The target is a DUF2442 domain-containing protein from Clostridia, and the sequence shown may be just one domain of it.

Target sequence: MDCHKIKNIQVDSQHYILLVLFDNGVVKEIDFKPKLDEEFYGDLKNKLLFEQAKVDTHGYGVSWNEDIDISEYELWNIGKITNNQISN

Starting design, a 65-residue minibinder: NNIPETRTTEVGGARAEATRIPLKLGSIWRLVLFDADGEEIASVAVPSYEDAQIIAQDFFERENA

In silico complex, binder last:
């Protein structure tokens, strides 16, 4: 029953994808296209906004603005393990 | 007007507040975590109260270790 704090991310706004590096060394790819149909995340269809994704200072989530964020727990559960590189 | 429901858990001085936010279709929960000094550590959206509890338990375990 562990949360996996986020160390770093890379954003691909062209395809609505986040690559997430967790503090245990695992990298996951999250496809946000299905979430863009959800009311809470719908504004992320704006690629300029999607590009603004940042990890909070404590690693519990990723935020795009003061209103829109997602927990590390959800990113871990929906992400697919990948070998793609993430820069710090 | 719907009044958001807030549920609070406190362990060892650390505190977690989970507030249900109604949406047009369903709801989402906002989890806010506070350390023992009362400082807000994190604020994140989660899809359910169960998910909020999982994150809060991990936080309490790390804070009180």
């Amino acid at each position: 029953m562990d949360c996996h704090k986020i160390k770093n991310i890379q954003v691909d706004s062209q395809h609505y994808i986040l690559l997430v590096l967790f503090d245990n060394g695992v990298v996951k790819e999250i496809d946000f296209k299905p979430k863009l149909d959800e009311e809470f995340y719908g504004d992320l269809k704006n690629k300029l906004l999607f590009e603004q994704a940042k990890v909070d200072t404590h690693g519990y989530g990723v935020s795009w603005n003061e209103d829109i964020d997602i927990s590390e727990y959800e990113l871990w559960n929906i992400g697919k393990i990948t070998n793609n590189q993430i820069s710090n | 007007n719907n009044i958001p429901e807030t549920r609070t858990t406190e362990v060892g001085g650390a505190r977690a507040e989970a507030t249900r936010i109604p949406l047009k279709l369903g709801s989402i929960w906002r989890l806010v975590l506070f350390d023992a000094d009362g400082e807000e550590i994190a604020s994140v959206a989660v899809p359910s109260y169960e998910d909020a509890q999982i994150i809060a338990q991990d936080f309490f375990e790390r804070e009180n270790a």

The site on the target includes Glu39, Phe40, Tyr73 and Glu74 in helices, a strand running through Asp69 and Ser71, and loops bearing Cys3, Lys5, His58 and Tyr60. All structures and effects on binding here are a prediction model's presumably sensible guesses, not measurements. Each trial alters the template, meaning the best design so far.

## Trial 1: V11R and K24P

What do V11R and K24P do together? They come out far ahead in the prediction, and both enter the template. Binder position 11, in the first strand, makes no lasting target contact as valine or arginine. In a binder loop, Pro24 still rests against the target's Glu39, but the backbone hydrogen bond from Lys24 disappears, as does binder Leu23's contact with that glutamate. The contacts do not explain the gain. Proline may stiffen the loop, though neither substitution can be credited alone.

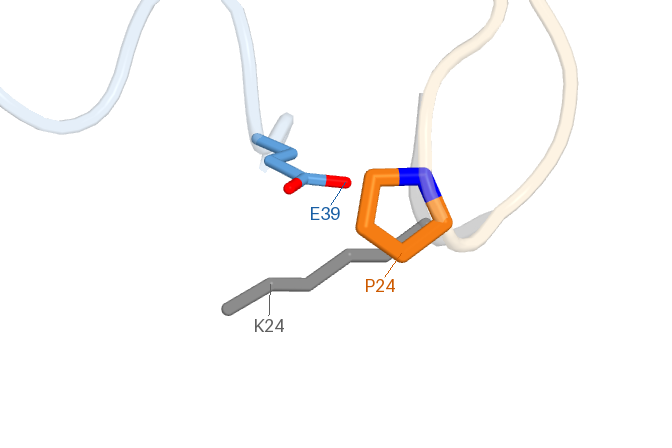
K24P beside the target's Glu39, with the old side chain gray, the new one orange and the target blue. Dashes in these pictures mark polar contacts in a single prediction; the description keeps to bonds found in a majority of the models.

## Trial 2: D58E

How does D58E fare in the binder's helix? It is predicted to be very damaging, so Asp58 stays. Both acids touch the target's Cys3, but only aspartate forms a salt bridge with its Lys5. Binder Ile55 also loses contact with target Tyr60. Glutamate's extra carbon probably carries the charge out of position.

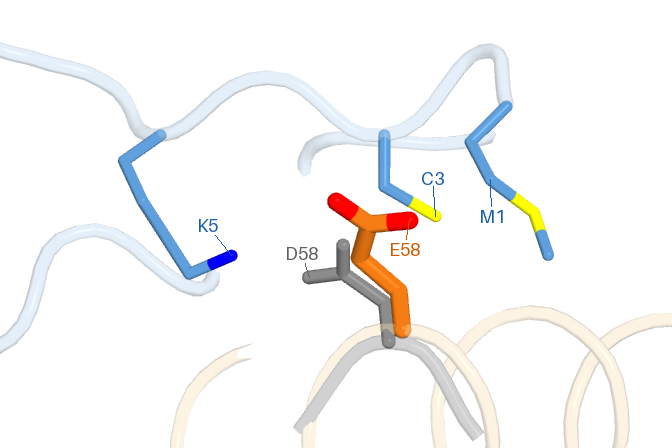
D58E with the target's Met1, Cys3 and Lys5.

## Trial 3: R62K

What about R62K, further along that helix? It comes out about level in the prediction and is not adopted. Binder Arg62 lies against the target's Lys5 despite their shared positive charge. Lysine gives up that contact while staying close, so any repulsion presumably remains.

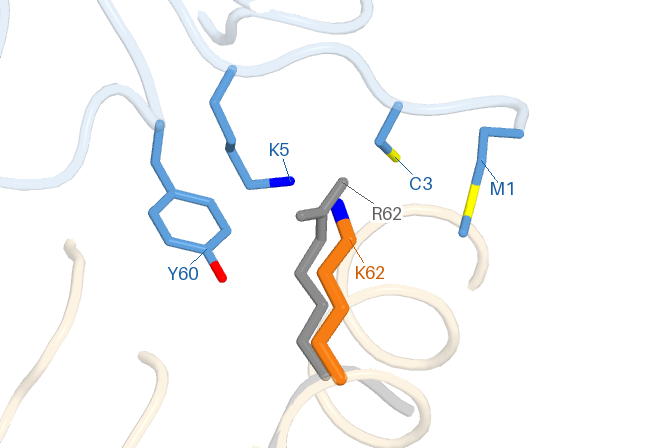
R62K with the target's Met1, Cys3, Lys5 and Tyr60.

## Trial 4: A45N

What follows from A45N in the binder's fourth strand? It is expected to hurt badly, and the template is unchanged. Ala45 sits against the target's Phe40 and makes a backbone hydrogen bond to its Asp69. With asparagine, the binder cannot be placed reliably, so its new contacts are unknown. There may be little room for a larger, polar side chain where the strands meet.

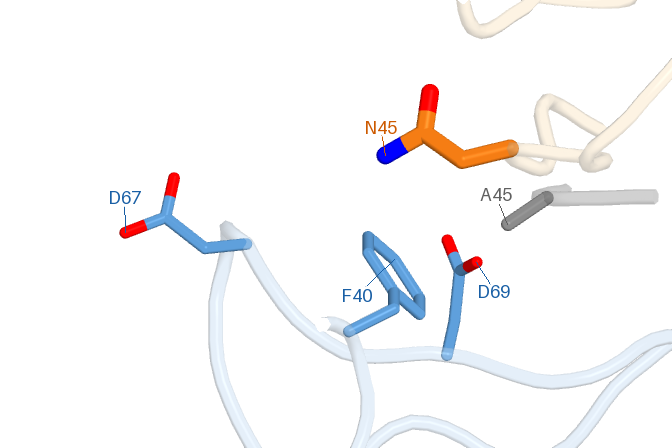
A45N with the target's Phe40, Asp67 and Asp69.

## Trial 5: S43N and I55V

How do S43N and I55V compare with the template? They fall far behind in the prediction and are dropped. Binder position 43, in the fourth strand, only grazes the target's Asp69 either way. In the helix, Ile55 spans the target's Tyr60 and Tyr73, whereas the shorter valine reaches only Tyr73. Binder Asp58 also loses its salt bridge to target Lys5. These losses could explain the result, but the substitutions' effects cannot be separated.

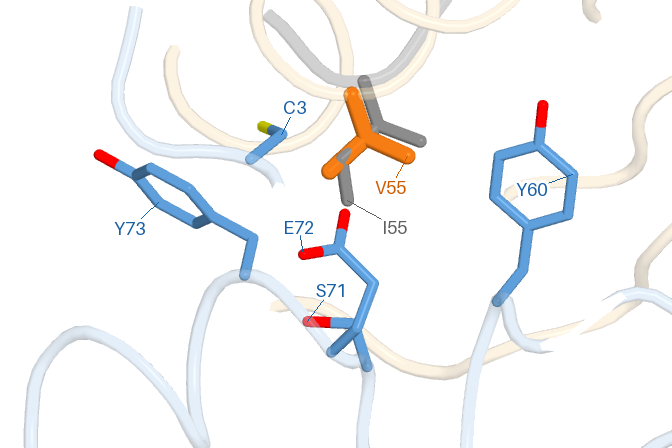
I55V with the target's Cys3, Tyr60, Ser71, Glu72 and Tyr73.

## Trial 6: I41L and A45T

What if the fourth strand takes I41L and A45T? The pair is predicted to diminish binding greatly, and neither is kept. In the template, Ile41 contacts the target's His58 and Tyr60, while Ala45 meets its Phe40 and Asp69. The variant has no dependable modelled arrangement. Crowding by threonine would agree with A45N, although leucine's different branching may contribute.

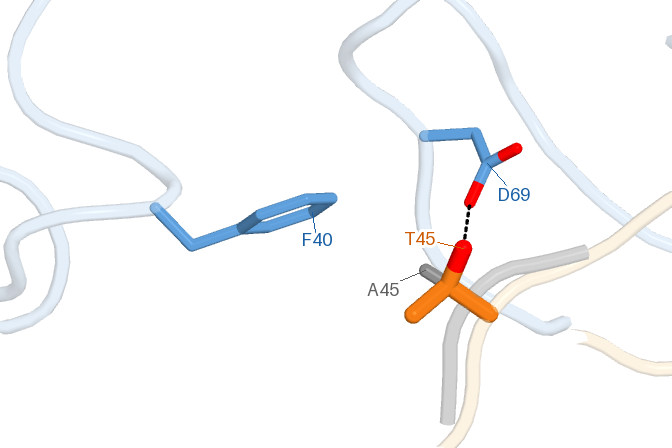
A45T with the target's Phe40 and Asp69.

## Trial 7: I41R and E61N

Where do I41R and E61N leave the design? It comes out far behind in the prediction, so the template stands. Binder Glu61, in the helix, has no stable target contact, while Ile41 lies against the rings of the target's His58 and Tyr60. A long, charged arginine is plausibly a poor replacement there, but the variant's placement is uncertain and neither change is tested alone.

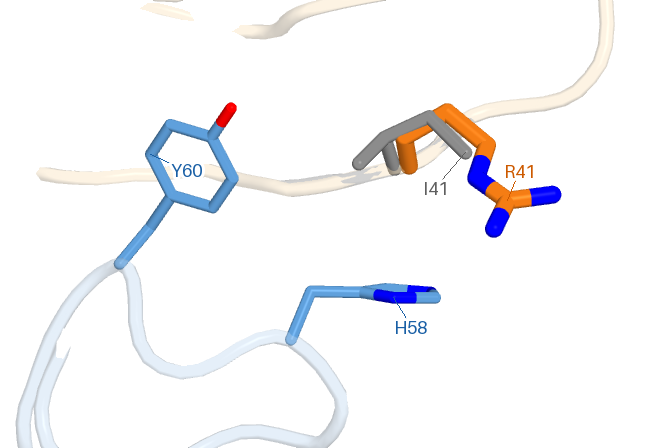
I41R overlaid on the template's pose, with the target's His58 and Tyr60.

## Trial 8: R30Q and D58Y

What is the effect of R30Q with D58Y? The combination is predicted to be severely damaging and is set aside. Binder Arg30, in the third strand, forms a salt bridge with target Asp69, as binder Asp58 does with target Lys5. The variant's modelled complex is too uncertain to read. Neutral side chains cannot supply either charge pairing, a likely reason for the decline.

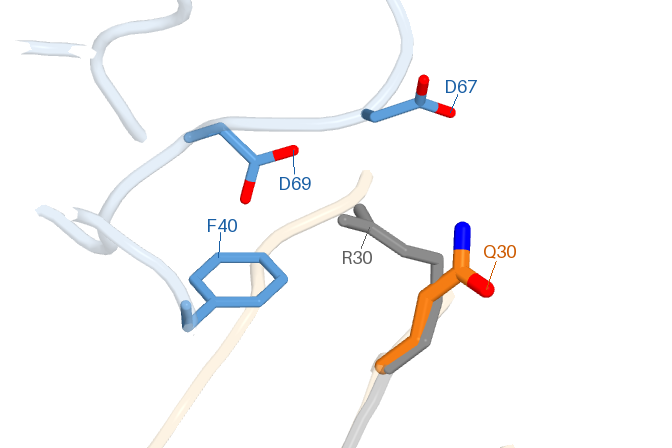
R30Q overlaid on the template's pose, with the target's Phe40, Asp67 and Asp69.

## Trial 9: V44M and I55M

How does the binder respond to V44M and I55M? They are predicted to be tolerated, with no clear gain, and are not carried forward. In the fourth strand, Met44 keeps valine's contacts with the target's Tyr60 and Ser71. Binder Met55 retains target Tyr73 but trades Tyr60 for Ser71 and Glu72. Binder Ile41 also loses Tyr60, and binder Asp58 ends up near the similarly charged Glu72. Flexible, hydrophobic methionine may make enough new contact to offset these costs.

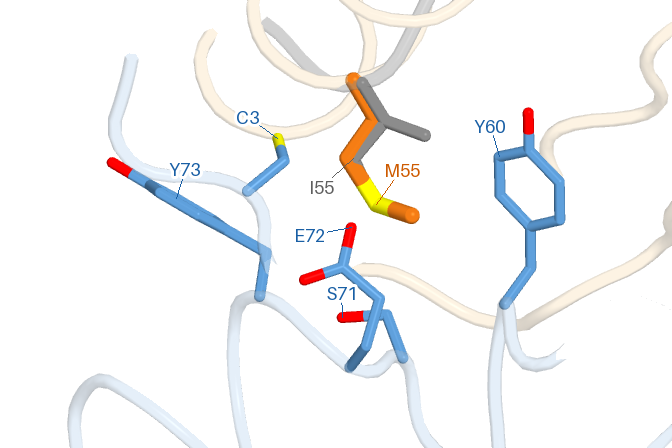
I55M with the target's Cys3, Tyr60, Ser71, Glu72 and Tyr73.

## Trial 10: D58M

And D58M on its own? It is expected to hurt, and aspartate remains. Methionine touches the target's Met1 and Tyr73 as well as Cys3, but cannot form the salt bridge to Lys5. Binder Leu25 gains contact with target Glu39, while binder Ile55 loses target Tyr60. The added packing seems not to make up for a well-placed charge.

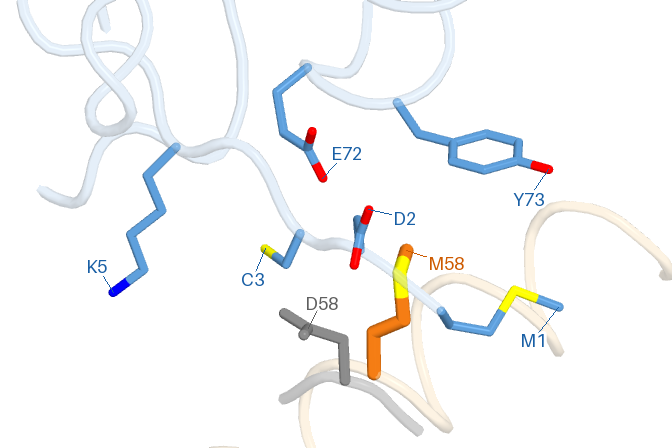
D58M with the target's Met1, Asp2, Cys3, Lys5, Glu72 and Tyr73.

## Trial 11: G26S

What does G26S do in the third strand? It is predicted to boost binding and joins the template. Gly26 has no persistent target contact, whereas Ser26 hydrogen-bonds to the target's Glu39 through both backbone and side chain. Nearby, binder Leu23 now meets target Glu39 and Phe40, and binder Leu25 meets Glu39. Serine's small hydroxyl group suits a glutamate partner and may anchor this whole stretch.

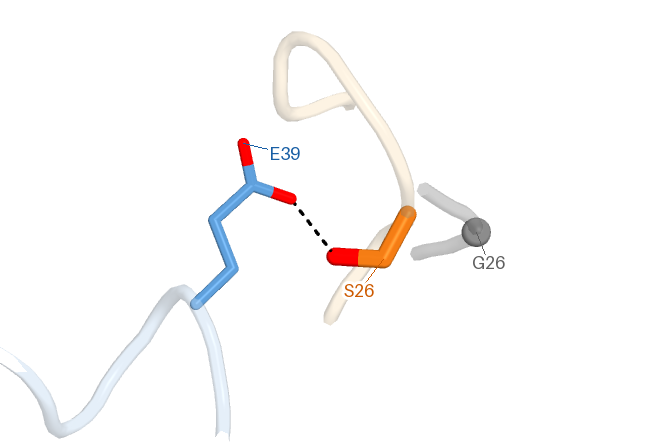
G26S with the target's Glu39.

## Trial 12: L23Y and I55T

What comes of pairing L23Y with I55T? Predicted binding diminishes sharply, and both are discarded. In the second strand, Tyr23 keeps leucine's contacts with the target's Glu39 and Phe40. However, binder Leu25 and Ser26 lose their backbone hydrogen bonds to Glu39, and Leu25 no longer rests on it. In the helix, Thr55 only brushes the target's Cys3, Tyr60, Glu72 and Tyr73, where isoleucine sits firmly on both tyrosines. The bulk of Tyr23, the smaller and more polar Thr55, or both could be responsible.

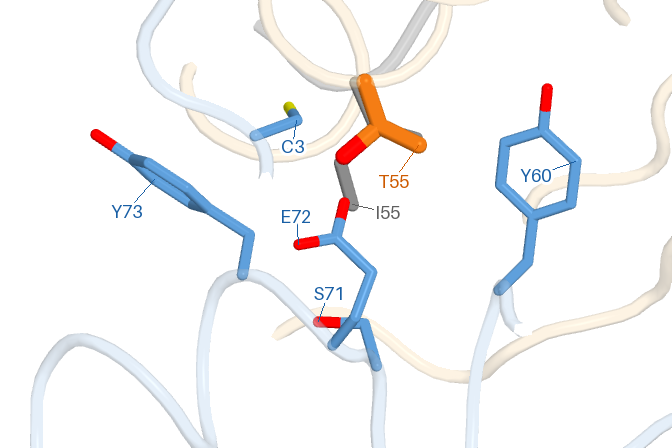
I55T with the target's Cys3, Tyr60, Ser71, Glu72 and Tyr73.

## Trial 13: I28K and I41S

How do I28K and I41S perform? They are expected to hurt greatly, so both isoleucines stay. Binder Ile28, in the third strand, covers the target's Phe40, and binder Ile41 its His58 and Tyr60. The variant finds no convincing position on the target. Charged or small polar side chains probably cover these rings poorly, though each substitution's share is unknown.

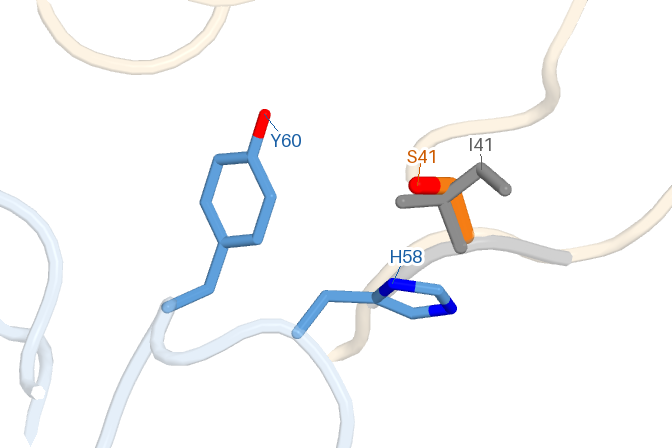
I41S overlaid on the template's pose, with the target's His58 and Tyr60.

## Trial 14: V44T

What happens with V44T? It lands far behind in the prediction and is rejected. Binder Val44 nestles against the target's Tyr60 and Ser71, but with threonine the complex cannot be modelled with confidence. Threonine is nearly valine's shape, with a hydroxyl replacing a methyl. Since the larger methionine is tolerated alongside I55M, polarity is a likelier problem than size.

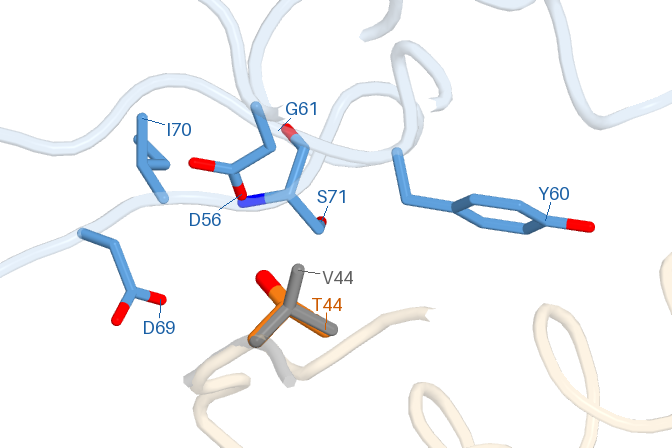
V44T overlaid on the template's pose, with the target's Asp56, Tyr60, Gly61, Asp69, Ile70 and Ser71.

## Trial 15: L33I

How does L33I turn out in the third strand? It is predicted to be highly damaging, and leucine is retained. Leu33 reaches the target's Tyr60, while isoleucine keeps no consistent target contact. Binder Arg62 also loses its hydrogen bond to the backbone of target Cys3 and its packing against target Lys5. Branching closer to the backbone may leave isoleucine poorly placed to meet the ring.

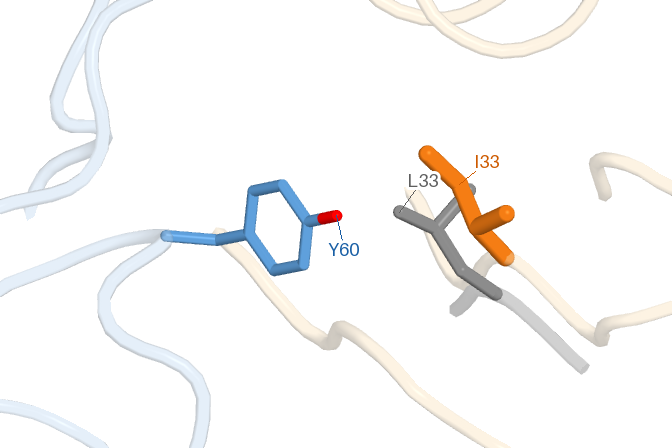
L33I with the target's Tyr60.

## Trial 16: L25K

What does L25K change in the binder's loop? It is predicted to be tolerated without advantage, so the template keeps Leu25. Lysine preserves the backbone hydrogen bond to the target's Glu39 but loses leucine's packing there, and no salt bridge appears. The backbone may matter more than the side chain at this position.

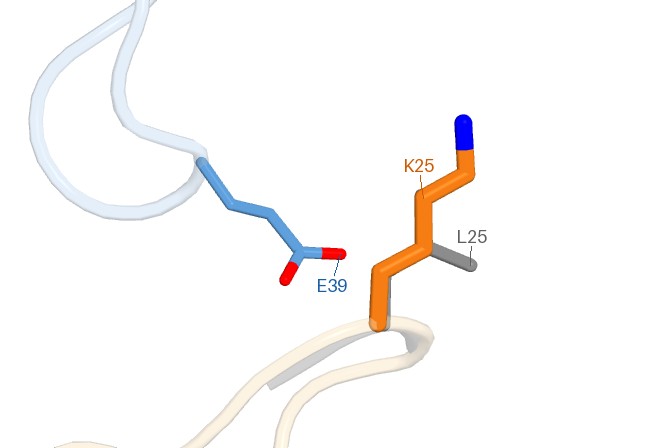
L25K with the target's Glu39.

## What this target wants

The best design carries V11R, K24P and G26S. It comes out far ahead of the start in the prediction, with a confidently modelled interface.

Final sequence: NNIPETRTTERGGARAEATRIPLPLSSIWRLVLFDADGEEIASVAVPSYEDAQIIAQDFFERENA

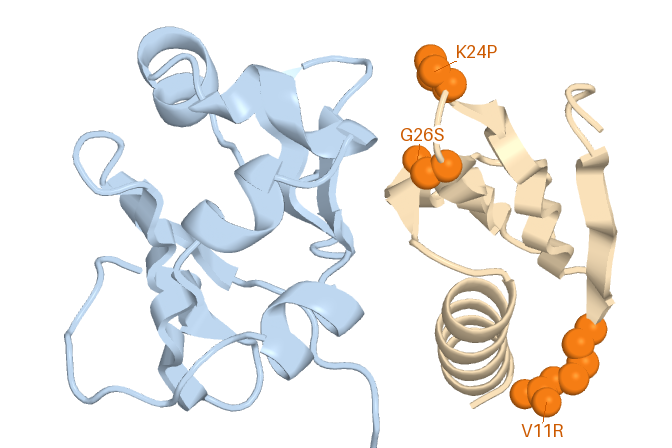
The whole final complex, with the target pale blue, the binder pale orange and side chains that differ from the start as orange spheres.

The predictions favor hydrophobic cover for the target's aromatic rings. Binder Leu33, Ile41, Ala42, Val44, Ile55 and Phe59 gather around target Tyr60, binder Ile54 and Ile55 meet Tyr73, and binder Leu23, Ile28 and Ala45 meet Phe40. Single substitutions support leucine at 33, a nonpolar residue at 44 and a small one at 45, where a backbone hydrogen bond joins the binder to target Asp69. The case for isoleucine at 28 and 41, and for a sizeable hydrophobic residue at 55, rests on paired changes.

Around this core, the predictions favor well-placed polar partners: binder Ser26 for target Glu39, Asp58 for target Lys5 and, less certainly, Arg30 for target Asp69. Binder Arg11 and Pro24 are favored as a pair, and positions 25 and 62 accept lysine. The predictions argue against making the core polar, enlarging Ala45 or disturbing the Asp58 salt bridge. Even conservative substitutions such as D58E, V44T and L33I are expected to hurt greatly.